Scientist: How does a nanobody grip a helical surface where exposed leucines and a tryptophan sit among charged side chains? It has to cover the greasy parts without stranding the charges away from water. That is the problem posed by this EthD domain-containing protein from Bacillales.

The target is: MKGVNVYPENGHSIVAVIRRKPGMTLEEFHYHYKNIHAPLSAQLPGLLSYRQHPTRKPGQGDGQYMPDELLYDAVSIYIFESAAAAEAAWLSPEGLLLDEDTVKFIDTDTQIILPVIPRQVV

The starting nanobody is: QLQLVESGGGLVQAGGSLRLSCTASGSTTAMGWFRQGPGKEREFVAVIIVRDGSTYYVDSVKGRFTISRDNAKNTLYLQMNSLKSEDTAVYYCAAFSYVGGRLYKYWGKGTRVTVSS

Structure prediction before any mutation:
Amino acid sequence: MKGVNVYPENGHSIVAVIRRKPGMTLEEFHYHYKNIHAPLSAQLPGLLSYRQHPTRKPGQGDGQYMPDELLYDAVSIYIFESAAAAEAAWLSPEGLLLDEDTVKFIDTDTQIILPVIPRQVV
Amino acid sequence: QLQLVESGGGLVQAGGSLRLSCTASGSTTAMGWFRQGPGKEREFVAVIIVRDGSTYYVDSVKGRFTISRDNAKNTLYLQMNSLKSEDTAVYYCAAFSYVGGRLYKYWGKGTRVTVSS
Repeated sequence: MKGVNVYPENGHSIVAVIRRKPGMTLEEFHYHYKNIHAPLSAQLPGLLSYRQHPTRKPGQGDGQYMPDELLYDAVSIYIFESAAAAEAAWLSPEGLLLDEDTVKFIDTDTQIILPVIPRQVV
Repeated sequence: QLQLVESGGGLVQAGGSLRLSCTASGSTTAMGWFRQGPGKEREFVAVIIVRDGSTYYVDSVKGRFTISRDNAKNTLYLQMNSLKSEDTAVYYCAAFSYVGGRLYKYWGKGTRVTVSS
């Protein structure tokens, strides 16, 4: 993985910590997230990297599981070449369409949005 | 509280023109137009970015519609030429603010455009 430059010098990253809308099953959420939301996210202009991180539930391979008391369903991580590129992406037609899809399956009242500095160590 | 006031809708024959206006009560990062036709979901029409004046359009209106903004009057326009019956819809003015990585949206009440054949 060394030499892959997804972290430009002035890189900008958005981390979204998300819960499904009330009344939606986890299976319905992950179907939408993977099959409808991901392709829309991939169309964002200036996007260098986009990763979906469903929280683990019992039976999903090796590892630690999200405790029920936290109740978050996924983490999305976007990396753009700059803060200006991120703004332009979200205001583009593709970004406006993505935002309209977000409100269909994500509980926006509890969503946590973090603009962060990406740092690759290895 | 951002308020958006639209005007300019009406009845027009196919091939005709209309100009929609929308006045915003405060500052925005971008402004645009969406529309909702009978029995359809609301769809994107056009957007203008306040900072640099960049514009984007849905393919079905390119070459026919022009979005513009008067910065001094804080007024958004949509010039609609060569109107077709499929352009019949309620047109909504929208404003956008991008703050802290999050997009905020504000909507007008809409103005009806009817294109008769």

Colleague: All the structures and binding changes here are computed predictions, with nothing measured in a lab. Numbering runs sequentially along each chain, without an antibody scheme. At the start, the binder's three CDR loops and framework cover target W90, L91, P93 and L96, with salt bridges to target E87, D99 and K104. Each step is compared with the reference, the best design so far.

Scientist: What's K105→S, near the end of the binder's CDR3, likely to do to binding?

Colleague: Likely enhance it, so this becomes the reference. Lysine packs against target D99 and forms a salt bridge, whereas serine hydrogen-bonds to it. Binder R42 gains a salt bridge to target E100, and binder R102 a hydrogen bond to the target's T108 backbone, although some packing on target L91 and L96 goes. The shorter side chain may let the surrounding polar groups settle better.

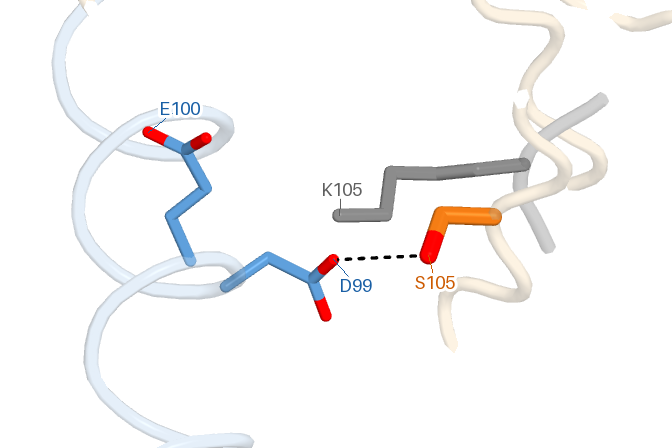
Binder K105→S beside target D99 and E100, with the old side chain gray, the new one orange and target residues blue. Throughout, dashed lines are the polar contacts of just the one model drawn; a bond that most other predictions lack is treated as absent in the text.

Scientist: Are T29→I in CDR1 and Y56→L just after CDR2 likely to make the binder stickier?

Colleague: No, likely far less sticky. The pose shifts: position 29 leaves target L91 and only grazes L96, while position 56 spreads from target P93 onto E94 and L97. The framework's salt bridges to target E100 and K104 disappear, which may outweigh the new packing.

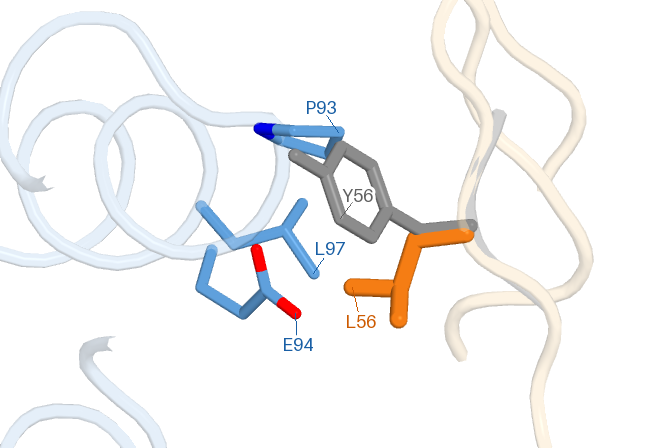
Y56→L near target P93, E94 and L97, with the old binder laid onto the new pose.

Scientist: How do S54→T in CDR2 and F96→Y in CDR3 affect the thermodynamic favorability of binding?

Colleague: It is predicted to go up, and both mutations carry forward. Position 54 has no steady target contact either way, and both rings at binder position 96 rest against target L96. The contacts don't explain the gain or say which mutation earns it.

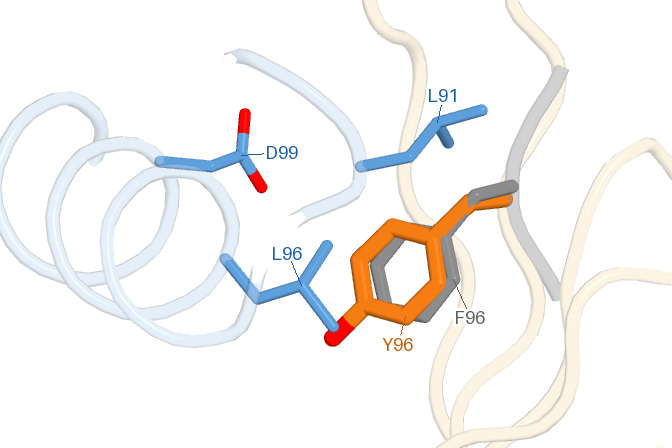
F96→Y beside target L91, L96 and D99.

Scientist: What's the binding verdict on V47→Y, in the framework just before CDR2?

Colleague: Unfavorable: much weaker predicted binding. Valine touches target L96. Tyrosine keeps that, adds target L91 and P93, and hydrogen-bonds to the backbone of L91 and S92. But binder F44 loses target L97, and binder I49 loses L91. The big ring seems to make its contacts at its neighbors' expense.

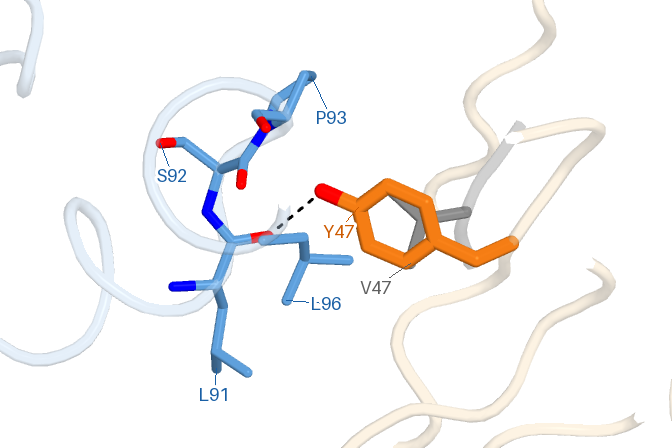
V47→Y among target L91, S92, P93 and L96.

Scientist: What are Y98→G and R102→Q, both in CDR3, likely to do?

Colleague: Likely diminish binding greatly. In the reference, the tyrosine lies against target E87 and W90, while the arginine touches target I113 and hydrogen-bonds to the backbone of T108 and Q111. The variant cannot be placed reliably, so blaming the lost ring or the lost guanidinium group is inference.

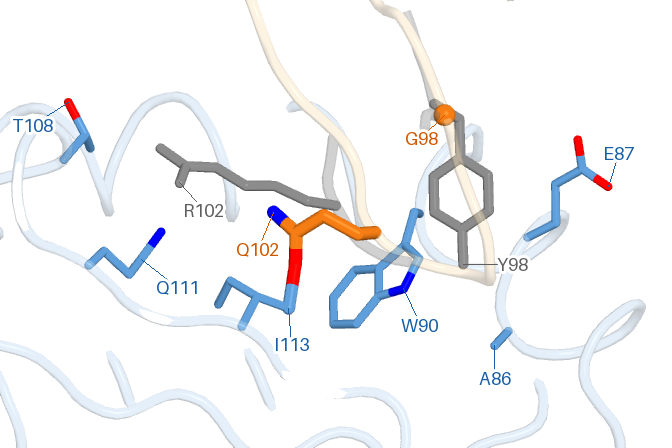
Y98→G and R102→Q with target E87, W90, T108, Q111 and I113.

Scientist: Are the CDR3 mutations Y96→M and G101→N likely to make it stickier?

Colleague: No, likely much less sticky, with no dependable pose. A flexible chain replaces the ring on target L96, and asparagine replaces a glycine that skims target I14, W90 and I113. Either looser packing or a strained loop could be responsible.

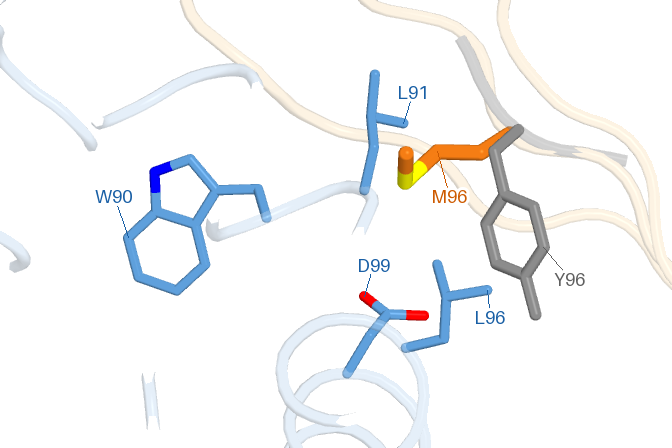
Y96→M laid onto the earlier pose, near target W90, L91, L96 and D99.

Scientist: How does binding favorability respond to V99→E and G101→D, in the middle of CDR3?

Colleague: It goes down sharply in the prediction. The valine has no steady target contact and the glycine only light ones, and the variant's placement is uncertain. New negative charges may suit this already acidic site poorly, though losing glycine's flexibility could also matter.

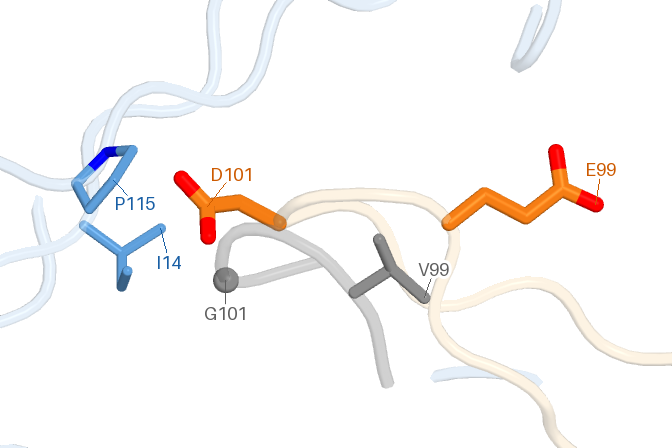
V99→E and G101→D near target I14 and P115.

Scientist: What's the verdict on A30→G in CDR1 with S97→I in CDR3?

Colleague: Indifferent: no real change expected, so the reference stands. Position 30 still just brushes target L91, and position 97 has no steady contact before or after. Binder Y96 and L103 pick up target L91 while binder F44 lets go of L97, perhaps an even trade.

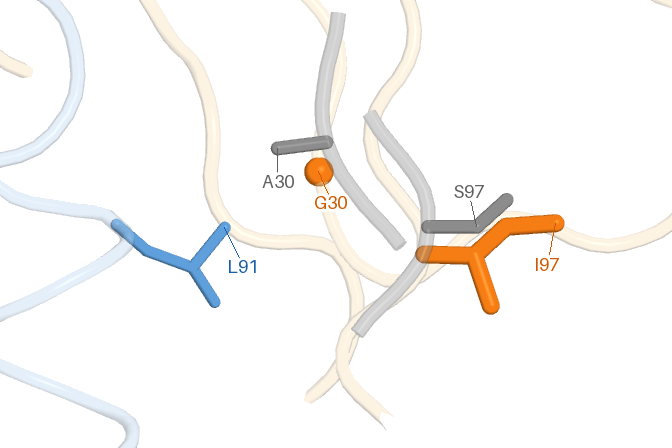
A30→G and S97→I with target L91.

Scientist: What are Y98→W and L103→F in CDR3 likely to do to binding?

Colleague: Likely diminish it substantially. Tryptophan keeps target E87 and W90 and adds A86; phenylalanine keeps target D99 and adds W90, L91 and L96. Meanwhile binder I49 comes off L91, and binder R102 loses its hydrogen bond to target T108. As at position 47, extra bulk may disturb a fit that already works.

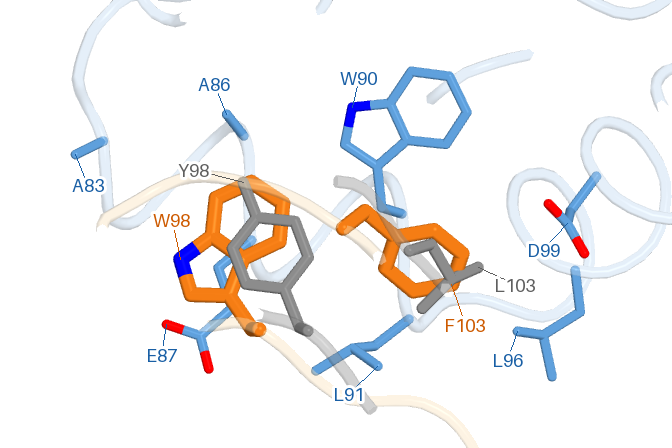
Y98→W and L103→F against target A86, E87, W90, L91, L96 and D99.

Scientist: Is G100→Y, in the same loop, likely to make the binder stickier?

Colleague: No, likely unchanged, and it isn't kept. Glycine and tyrosine both only graze target P115. There appears to be room for a ring here, but little for it to hold.

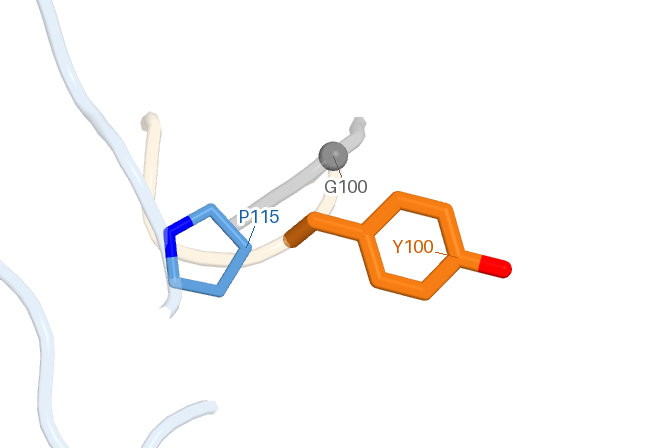
G100→Y beside target P115.

Scientist: How is favorability affected by A30→M in CDR1 and I49→M in CDR2?

Colleague: It is computed to fall steeply. Both original residues face target L91, alanine lightly and isoleucine more closely. Two longer chains might crowd that leucine, but there is no trustworthy pose to confirm it.

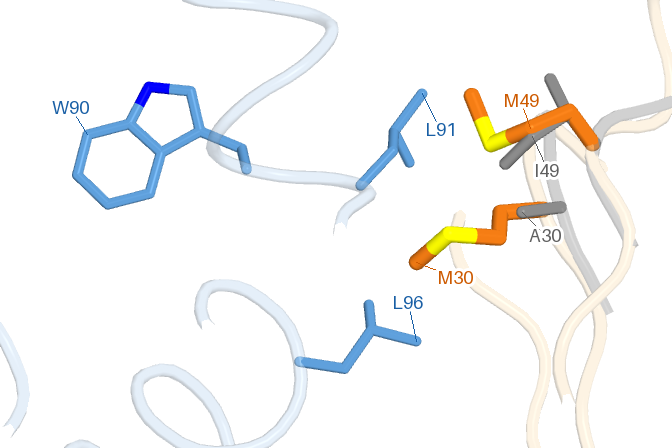
A30→M and I49→M laid onto the earlier pose, near target W90, L91 and L96.

Scientist: What's the binding verdict on G101→L and L103→M in CDR3?

Colleague: Unfavorable: far weaker modelled binding. The new leucine packs against target I113 and P115, and methionine keeps the contact with target D99. However, binder F34 loses target E100, and binder Y98 loses E87. Filling the space beside the glycine may displace other contacts, though the methionine could share the blame.

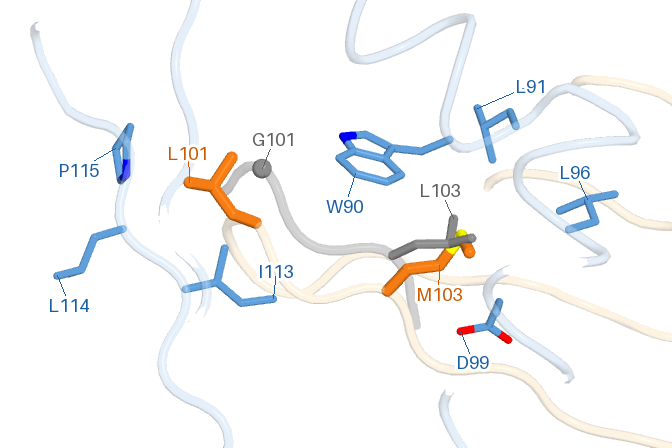
G101→L and L103→M with target W90, L91, L96, D99, I113 and P115.

Scientist: What are T29→V in CDR1 and S105→Y in CDR3 likely to do?

Colleague: Likely weaken binding a great deal, leaving no reliable pose. In the reference, threonine touches target L91 and serine hydrogen-bonds to target D99. Valine keeps threonine's shape but drops its hydroxyl, while tyrosine carries a hydroxyl much farther out than serine. Either change could spoil the fit.

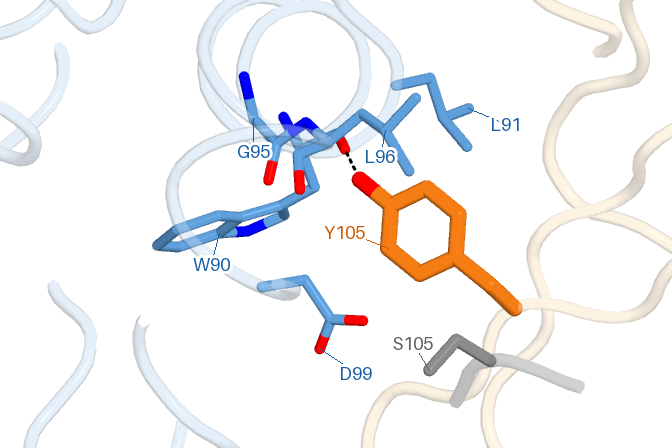
S105→Y near target W90, L91, G95, L96 and D99.

Scientist: Is T28→S in CDR1, paired with S97→I in CDR3, likely to make it stickier?

Colleague: Yes, likely stickier, and both enter the reference. Neither position touches the target steadily, before or after, so the contacts offer no explanation. An effect on loop shape is possible. S97→I brings no net gain alongside A30→G, but neither pairing isolates its contribution.

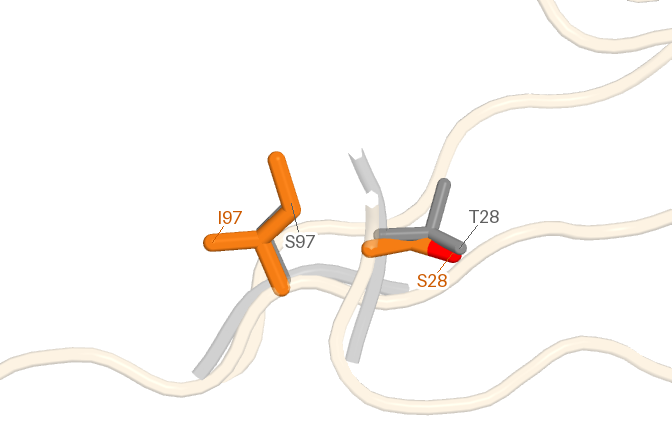
T28→S and S97→I, with no target residue close enough to draw.

Scientist: How do I49→V and T55→I, both in CDR2, affect favorability?

Colleague: It is essentially unaffected in the prediction, and neither is kept. Valine still reaches target L91, position 55 stays without a steady partner, and binder Y56 adds a contact with target S92. A slightly smaller branched residue seems adequate at 49, at least in this pair.

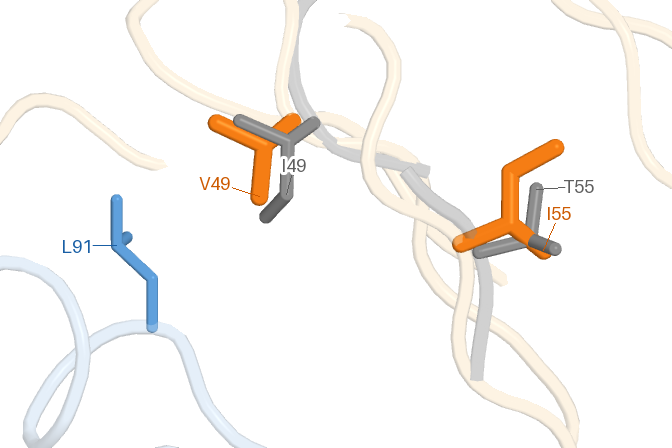
I49→V and T55→I with target L91.

Scientist: What's the verdict on R51→S in CDR2?

Colleague: Indifferent: no real predicted change, so the reference keeps arginine. The salt bridge to target E87 disappears, and serine makes no steady contact in its place. That charge pair may earn little more than it costs to pull both partners from water.

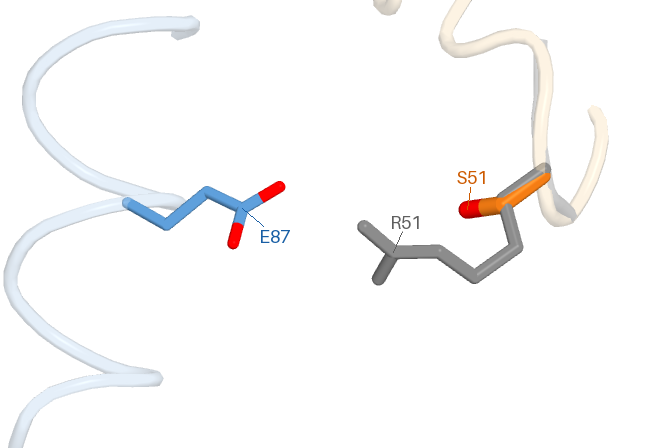
R51→S near target E87.

Scientist: What's R51→L likely to do together with Y96→W in CDR3?

Colleague: Likely nothing much, and the reference stays. The bridge to target E87 goes again, while tryptophan takes over tyrosine's packing against target L96. That suggests binder position 96 accepts several kinds of aromatic ring.

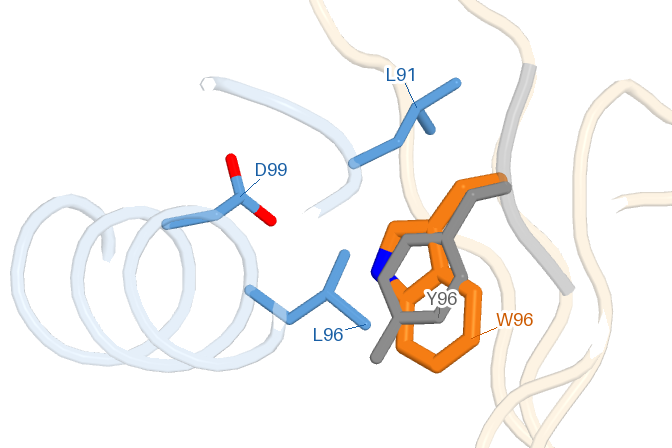
Y96→W beside target L91, L96 and D99.

Scientist: Which design comes out best overall?

Colleague: The one carrying T28→S, S54→T, F96→Y, S97→I and K105→S. It is predicted to bind far better than the start, with a confidently modelled interface.

Its sequence is: QLQLVESGGGLVQAGGSLRLSCTASGSSTAMGWFRQGPGKEREFVAVIIVRDGTTYYVDSVKGRFTISRDNAKNTLYLQMNSLKSEDTAVYYCAAYIYVGGRLYSYWGKGTRVTVSS

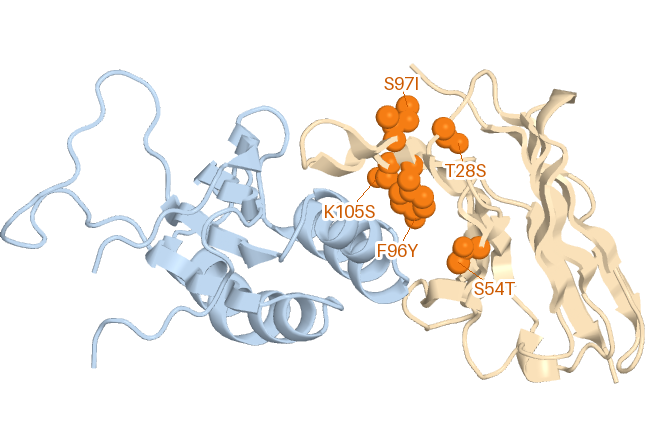
The whole final complex, with the target pale blue, the binder pale orange and side chains that differ from the start as orange spheres.

Scientist: So what does this target want from a binder?

Colleague: The predictions favor a close, uncrowded cover over its hydrophobic patch. Binder T29 and a branched residue at 49 meet target L91. Binder F34, F44, a compact V47 and an aromatic at 96 surround target L96, while binder Y56 covers target P93 and binder Y98 lies against E87 and W90.

Around that, they favor polar partners: binder E41 with target K104, R42 with target E100, R102 with the target's T108 backbone, and a small hydrogen-bonding serine at 105 with target D99, which binder L103 also touches. The salt bridge from binder R51 looks dispensable.

They argue against tyrosine at 47 and, less directly because the mutations come in pairs, against enlarging 30 and 49 or 98 and 103 together, adding acids to the middle of CDR3, or replacing T29 or G101. Added contacts are no guarantee of better predicted binding, especially when they cost neighboring residues their own.